Design review: a minibinder for a CheX-like domain protein

The target is the chemotaxis phosphatase CheX-like domain-containing protein from Bacillales.

Target sequence: MTQNLQNLLLNSVRASIGNMLPQTLDQTEVLTSNEPIRKDEIGVSINFTNSEYCMILDGQRVVFSRMSEAIFGMYMEGEMLDSCVSEIANIIAGRTTTILGEQGVALDITPPSLLEENYHFNNQANKLMLPISIQTVGDIRVVLLKEH
Starting binder sequence: LSRRRQAELLHRIALRLVKNEELKRELEEFYREVKAEEEVTEEILESFRDVVRFLLDEVKKER

The predicted pose of the binder on its target:
């Protein structure tokens, strides 16, 4: 499973994000990078089963707090915010599998896992970075990793 | 997101954090009332938000 699955995943993730928020999203561009990248303040990972792909959602806690208010009408902090970010990742990944299923690709997802404070991206993994700017909320990032 | 979906996600968010069995039963009881509504109005959703805020404040007091 190669470039075709990667493109389908990327396009499905983009579509999933675009349908989730009431705010206007700024145009997002996919970035590929050989350079090391670091986890932001909070991150959540979800694996796509039957594939080598992992999705990571990360960003600053304050941005996710604003996002929680925009989505749920509640400004969340602390452990509640951790749970909220996990559910946002679930929504994105779940819609992605639905879109892929409509295109004949059957993947499922694992439960979300909070990344440890000292998490480091595998420098050898292929990384696709999807930065997302949300008007009035701020910036978050989705990273697609292919583990070898 | 629809209001029904928002309530469902709020329920999932809260359920991960509420470990006390009495508080969990209260959460489930209030959420069952939301599920039973034919239409989730903004009034219903705001009431459920208040329940979630209250229960999570109780969780903090137990720690």
């Amino acid at each position: 499973m190669t470039q075709n699955l990667q493109n389908l995943l990327l396009n499905s993730v983009r579509a999933s994000i675009g349908n989730m928020l009431p705010q206007t999203l700024d145009q997002t561009e996919v970035l590929t990078s050989n350079e090391p990248i670091r986890k932001d303040e909070i991150g959540v990972s979800i694996n796509f089963t039957n594939s080598e792909y992992c999705m990571i959602l990360d960003g600053q806690r304050v941005v996710f707090s604003r996002m929680s208010e925009a989505i749920f009408g509640m400004y969340m902090e602390g452990e509640m915010l951790d749970s909220c970010v996990s559910e946002i990742a679930n929504i994105i990944a779940g819609r992605t599998t639905t879109i892929l299923g409509e295109q004949g690709v059957a993947l499922d997802i694992t439960p979300p896992s909070l990344l440890e404070e000292n998490y480091h991206f595998n420098n050898q993994a292929n990384k696709l970075m999807l930065p997302i700017s949300i008007q009035t909320v701020g910036d978050i990032r989705v990273v697609l990793l292919k583990e070898h | 997101l629809s209001r029904r979906r928002q309530a469902e996600l709020l329920h999932r968010i809260a359920l991960r954090l509420v470990k006390n069995e009495e508080l969990k039963r209260e959460l489930e009881e209030f959420y069952r009332e939301v599920k039973a509504e034919e239409e989730v109005t903004e009034e219903i959703l705001e009431s459920f938000r208040d329940v979630v805020r209250f229960l999570l404040d109780e969780v903090k007091k137990e720690r």

Every structure and every binding effect described here was inferred by computation; none was observed in an experiment.

1. The first variant put tyrosine in place of Leu10, on the binder's first helix. In the starting design, which served as the first reference, Leu10 lay against the target's Phe72 and Met74, a greasy patch where a helix end meets a loop. Tyrosine at position 10, when placed in the reference, was predicted to shift binding to the target unfavorably, and by a large margin. The model gave no dependable placement for the variant, so its new contacts cannot be read. Tyrosine is bulkier than leucine, and the added size may not suit this spot. The starting design remained the reference.

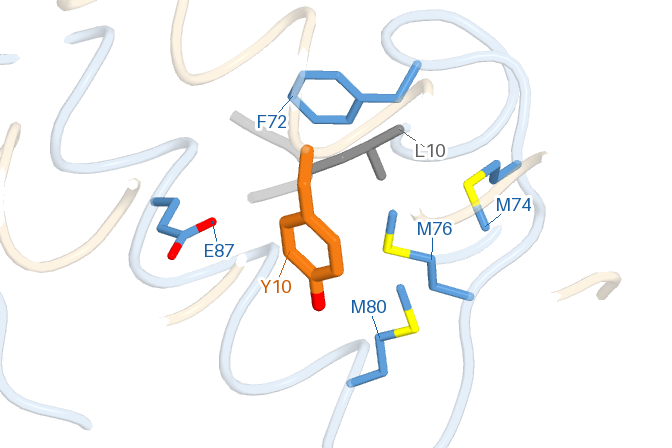
Close-up of tyrosine in place of the binder's Leu10, with the old side chain in gray, the new one in orange and target residues Phe72, Met74, Met76, Met80 and Glu87 in blue. The close-ups each come from a single predicted structure, whose polar contacts are dashed; the text counts only contacts that most of the models share.

2. The next variant put threonine in place of Ile13, one helical turn further along. Ile13 touched the target's Phe72, Met76, Met80, Ser83, Cys84 and Glu87, and its backbone hydrogen-bonded to Ser83. Introduced into this binder, threonine at position 13 was predicted to be a clear setback for binding. The modelled complex was too uncertain to show what Thr13 would touch. Threonine is smaller and more polar than isoleucine, so it probably offers less to a largely nonpolar pocket. The reference was unchanged.

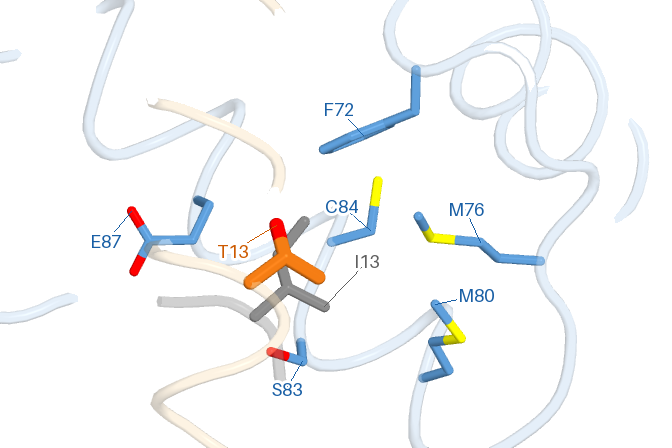
Close-up of threonine in place of the binder's Ile13, with target residues Phe72, Met76, Met80, Ser83, Cys84 and Glu87.

3. This variant returned to position 10, with phenylalanine in place of Leu10, the residue resting on the target's Phe72 and Met74. The phenylalanine variant showed reduced predicted binding to the target, a plain loss. Again no trustworthy pose came out, so the contacts cannot explain the result. Phenylalanine is nonpolar, like leucine, but larger, which is consistent with a limit on size here. The starting design stayed in place as the reference.

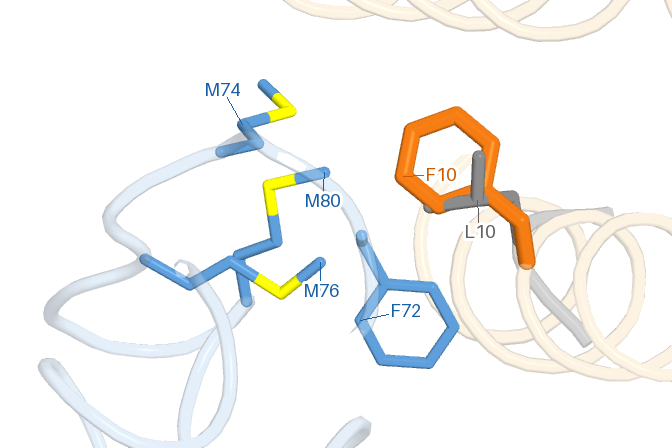
Close-up of phenylalanine in place of the binder's Leu10, with target residues Phe72, Met74, Met76 and Met80.

4. Four replacements came together: methionine for Leu9, tyrosine for Leu10, histidine for Leu17 and histidine for Arg63. Leu9 had touched the target's Phe72 and Ile91; Leu10, Phe72 and Met74; Leu17, Glu79, Met80 and Ser83. Arg63, in the loop at the binder's end, had formed a salt bridge with Glu79. Flag on this set: possible affinity loss, predicted to be plain in size. The model did not settle on a binding pose. Tyr10 had already scored poorly alone, but the shares of the other three cannot be separated. None of the four was kept.

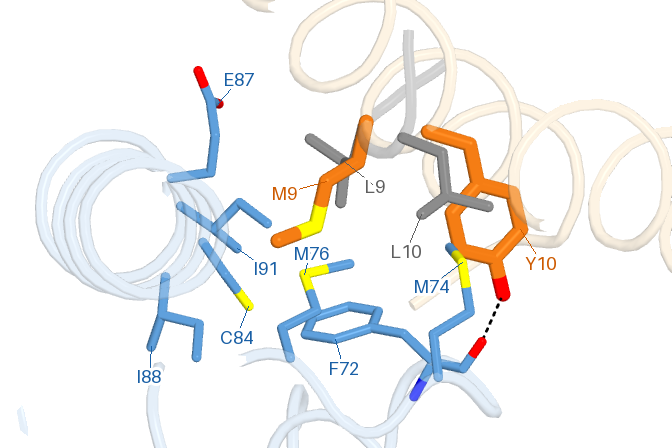
Close-up of methionine in place of the binder's Leu9 and tyrosine in place of Leu10, with target residues Phe72, Met74, Met76, Cys84, Glu87, Ile88 and Ile91.

5. Change: valine in place of Leu17, which sat on the first helix against the target's Glu79, Met80 and Ser83. Predicted effect on the binder's hold on the target: tighter, by a plain margin. Val17 kept Glu79 and Met80 but gave up Ser83, while the binder's Leu9 gained contact with Glu87 and its Val52 with Met74. A smaller nonpolar side chain may simply fit better beside Met80. This variant became the new reference.

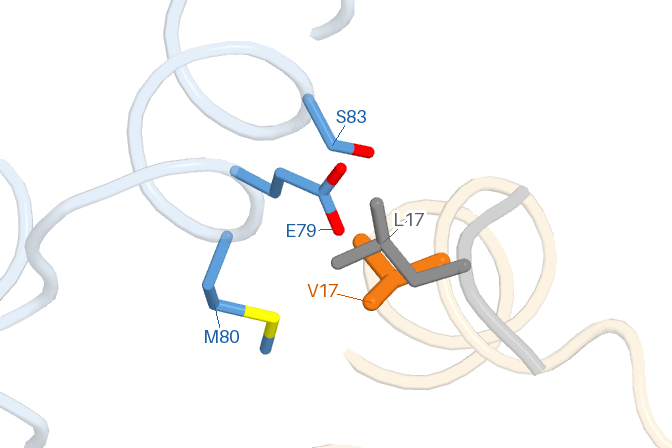
Close-up of valine in place of the binder's Leu17, with target residues Glu79, Met80 and Ser83.

6. On the Val17 reference, four replacements were combined: glycine for Leu9, arginine for Asn20, isoleucine for Arg49 and asparagine for Arg63. Leu9 now touched the target's Phe72, Glu87 and Ile91, and Asn20 had no lasting contact. Arg49, on the third helix, lay along Gly73 and Met74 and hydrogen-bonded through its side chain to the backbone of Phe72. Arg63 held its salt bridge with Glu79. Together, when placed in the reference, the four were predicted to shift binding unfavorably, and strongly. No reliable pose was produced, and the set does not show which replacement did the harm. The Val17 design remained the reference.

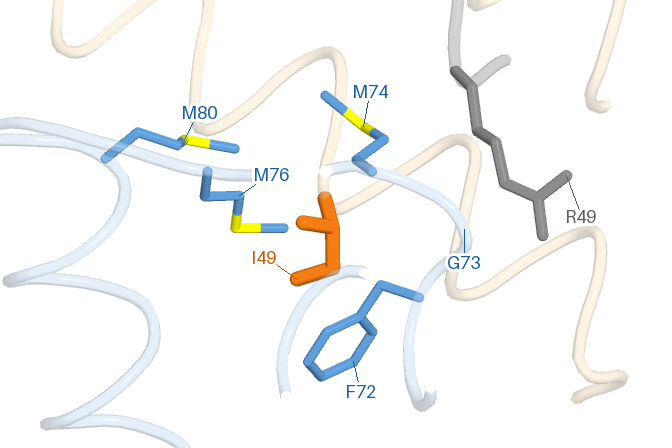
Close-up of isoleucine in place of the binder's Arg49, laid onto the earlier design's pose, with target residues Phe72, Gly73, Met74, Met76 and Met80.

7. Another set of four put isoleucine for Leu10, asparagine for Ile13, serine for Ala14 and methionine for Leu56. In the reference, Leu10 rested on the target's Met74, Ile13 filled its pocket from Phe72 to Glu87, Ala14 only grazed Met80, and Leu56, on the third helix, covered Met80. Introduced into this binder, the set was predicted to be a large setback for binding. Asn13 kept only Ser83, now through a hydrogen bond, and the binder's Arg12, Arg16 and Arg53 lost contacts with Glu87, Ser83 and Met74. Ile10 did reach both Phe72 and Met74, and Met56 stayed on Met80. A polar side chain in a mostly nonpolar pocket is a likely contributor, though the set leaves this unproven. The reference did not change.

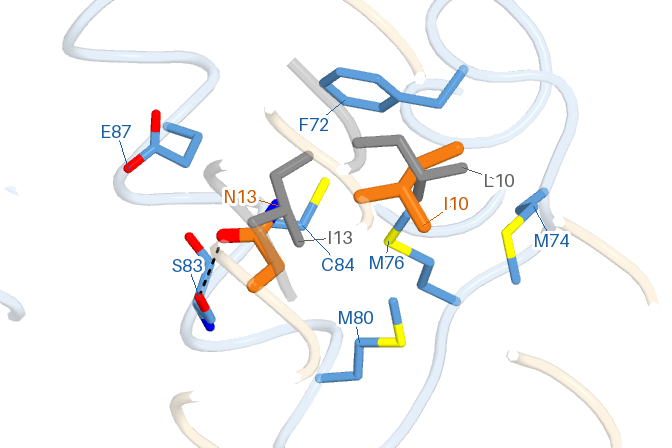
Close-up of asparagine in place of the binder's Ile13 and isoleucine in place of Leu10, with target residues Phe72, Met74, Met76, Met80, Ser83, Cys84 and Glu87.

8. Here isoleucine in place of Arg49 was tried alone. Arg49 touched the target's Gly73 and Met74 and hydrogen-bonded to the backbone of Phe72. The isoleucine variant showed reduced predicted binding to the target, a plain loss. Ile49 touched only Met74; the binder's Gln6 gained a hydrogen bond to the backbone of Ile71, while Leu9 lost Glu87. Isoleucine has neither the charge nor the hydrogen-bonding ability of arginine, which probably matters. Arg49 was retained.

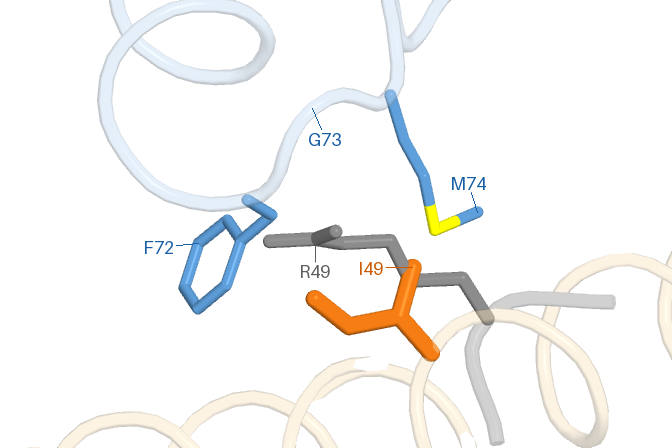
Close-up of isoleucine in place of the binder's Arg49, with target residues Phe72, Gly73 and Met74.

9. Glutamine in place of Arg49 came next, at the same site beside the target's Phe72, Gly73 and Met74. Flag on this replacement: possible affinity loss, again plain in the prediction. Yet Gln49 kept every listed contact of the arginine, including the hydrogen bond to the Phe72 backbone; the only recorded loss was between the binder's Leu9 and Glu87. The contacts therefore explain little. Glutamine lacks arginine's positive charge, which may count, although no direct charged partner was seen. The reference stood.

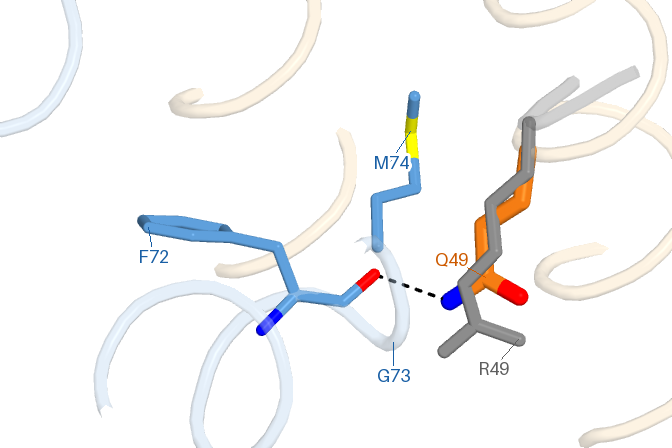
Close-up of glutamine in place of the binder's Arg49, with target residues Phe72, Gly73 and Met74.

10. Change: methionine in place of Arg49, with the same hydrogen bond and the same neighbors at stake. Predicted effect on the binder's hold on the target: much looser. Met49 made only slight contact with Phe72 and Met74, and the binder's Leu9 again lost Glu87. Methionine is long but uncharged, and it cannot replace arginine's side-chain hydrogen bond. The Val17 design continued as the reference.

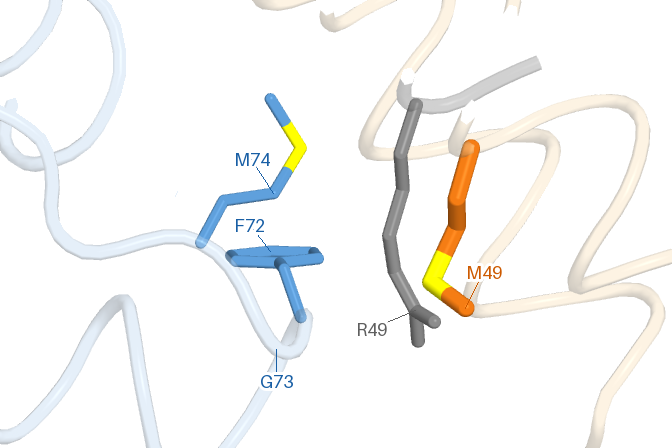
Close-up of methionine in place of the binder's Arg49, with target residues Phe72, Gly73 and Met74.

11. Four replacements were made at once: threonine for Leu1, valine for Ile13, leucine for Val52 and lysine for Arg53. Leu1 had brushed the target's Met20, Ile71 and Arg95; Ile13 occupied its usual pocket; Val52 touched Met74; Arg53 touched Met74 and hydrogen-bonded to the backbone of Gly73. This set, when placed in the reference, was predicted to shift binding unfavorably, by a plain margin. Val13 lost Phe72 but kept its other contacts, Lys53 lost the hydrogen bond, and the binder's Leu10 came away from Met74. Valine's smaller size could account for the missing Phe72 contact, but the loss in binding cannot be assigned to one replacement. The set was dropped.

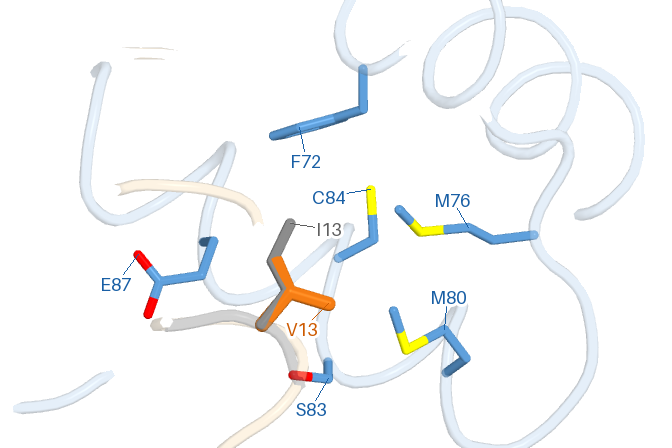
Close-up of valine in place of the binder's Ile13, with target residues Phe72, Met76, Met80, Ser83, Cys84 and Glu87.

12. Glycine in place of Leu9 was now tested alone. Leu9 lay against the target's Phe72, Glu87 and Ile91. Introduced into this binder, glycine at position 9 was predicted to be a large improvement for binding. Gly9 retained only faint contact with Phe72 and Glu87, while the binder's Leu1 moved onto Phe72. The contacts do not explain a gain of this size; relief of crowding beside Phe72 is one possibility. The design with Gly9 and Val17 became the new reference.

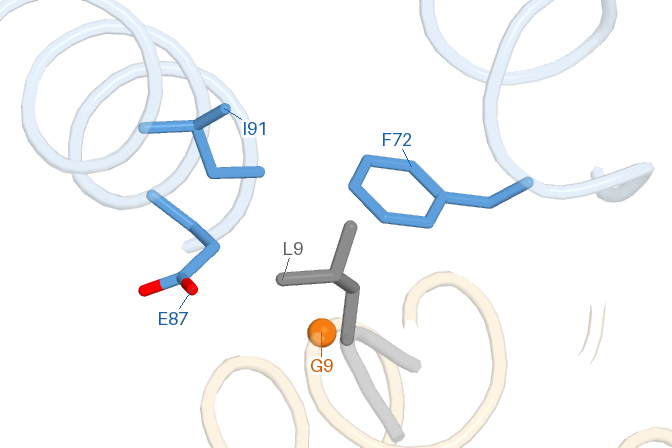
Close-up of glycine in place of the binder's Leu9, with target residues Phe72, Glu87 and Ile91.

13. Lysine then took the place of Gln6, near the start of the first helix, where Gln6 touched the target's Ile71. The lysine variant showed essentially unchanged predicted binding to the target. Lys6 made only light contact with Ile71 and Phe72, and the binder's Leu1 lost Phe72. This edge position seems to tolerate a change from neutral to positive charge. The replacement was not carried forward.

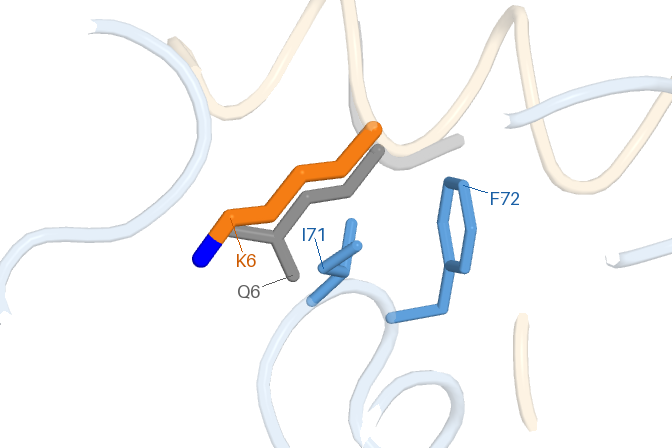
Close-up of lysine in place of the binder's Gln6, with target residues Ile71 and Phe72.

14. Isoleucine in place of Arg49 was repeated on the Gly9 reference, where the arginine still touched the target's Gly73 and Met74 and hydrogen-bonded to the Phe72 backbone. Flag on this replacement: possible affinity loss, plain in the prediction. Ile49 touched only Gly73. The binder's Leu1 and Gln6 gained hydrogen bonds to Asn19 and to the backbone of Ile71, but Leu1 lost Phe72 and Ile13 lost Met80. As before, the missing charge and hydrogen bond are the likely cause. Arg49 stayed.

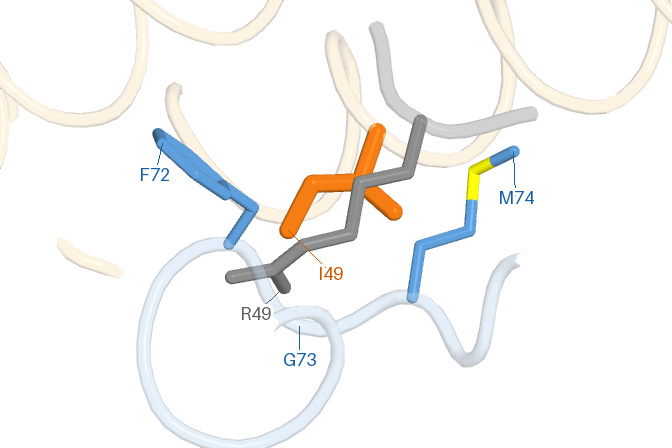
Close-up of isoleucine in place of the binder's Arg49 in the Gly9 design, with target residues Phe72, Gly73 and Met74.

15. Change: lysine for Gln6, arginine for Glu8, tyrosine for Phe54 and alanine for Leu56, together. Gln6 touched the target's Ile71 and Leu56 touched Met80, while Glu8 and Phe54 had no steady contact. Predicted effect on the binder's hold on the target: tighter, by a plain margin. Lys6 only skimmed Ile71 and Phe72, Ala56 still met Met80, and Arg8 and Tyr54 remained without steady contact. Lys6 alone had been neutral, so the gain probably needs one or more of the others, but the contacts do not show which. All four were carried into the new reference.

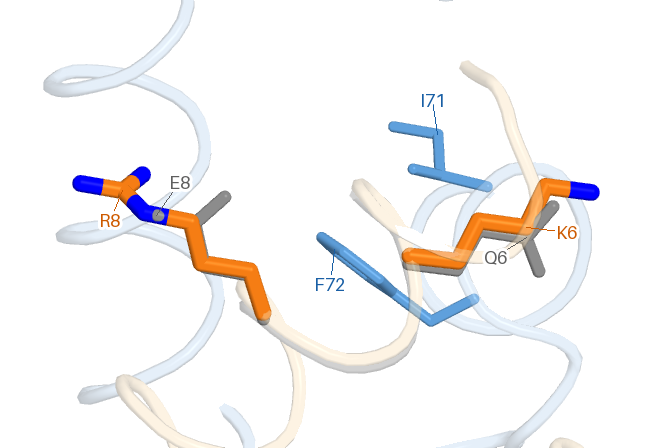
Close-up of lysine in place of the binder's Gln6 and arginine in place of Glu8, with target residues Ile71 and Phe72.

16. The last variant put asparagine in place of Arg63, which formed a salt bridge with the target's Glu79. Asparagine at position 63, when placed in the reference, was predicted to leave binding about where it was. Asn63 exchanged the salt bridge for a hydrogen bond to Glu79. A polar link may be enough here, with full charge not essential. Arg63 was kept.

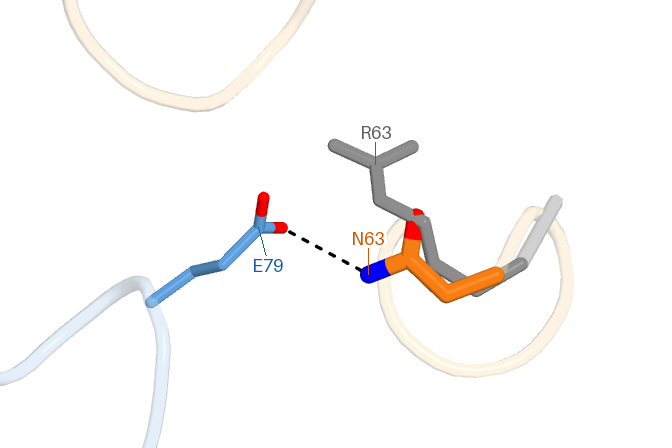
Close-up of asparagine in place of the binder's Arg63, with target residue Glu79.

The overall best was therefore the design from the fifteenth variant, predicted to bind far better than the starting one. It carries Lys6, Arg8, Gly9, Val17, Tyr54 and Ala56.

Final binder sequence: LSRRRKARGLHRIALRVVKNEELKRELEEFYREVKAEEEVTEEILESFRDVVRYLADEVKKER

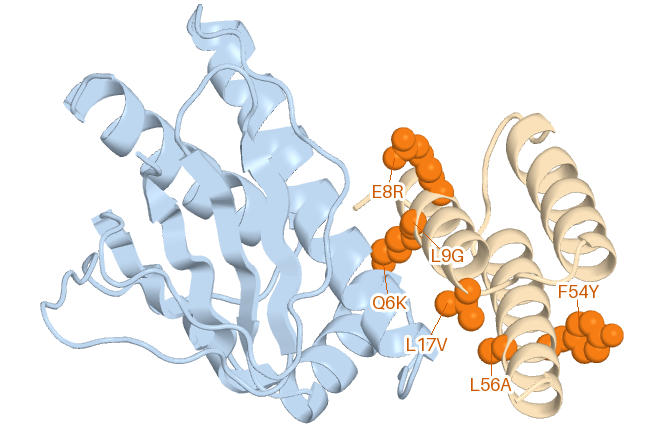
The whole final complex, with the target in pale blue, the binder in pale orange and the side chains that differ from the starting design as orange spheres.

What this target wants from a binder, as far as the predictions go, is a nonpolar first helix flanked by positive charge. At position 13 they favor isoleucine, set among the target's Phe72, Met76, Met80 and Cys84: threonine alone was worse, and sets containing asparagine or valine also lost. At position 10 they favor leucine against Phe72; tyrosine and phenylalanine both did worse, so aromatic bulk is best avoided, while isoleucine was tried only within a losing set. Next to Met80 and Glu79, position 17 favors valine over leucine. Position 9 favors glycine over leucine, for reasons the contacts leave open.

On the third helix, position 49 calls for arginine beside Phe72, Gly73 and Met74. Isoleucine, glutamine and methionine all lost ground, so keeping the hydrogen bond alone does not seem sufficient. At position 56, alanine still reached Met80 within an improved set, though its own share is unknown. At the edges, position 63 appears to need only a polar partner for Glu79, with arginine and asparagine about equal, and position 6 accepts glutamine or lysine. Arg12 and Arg16 both form salt bridges with Glu87 in the final model; neither was varied, so keeping them is a sensible default, not a tested rule.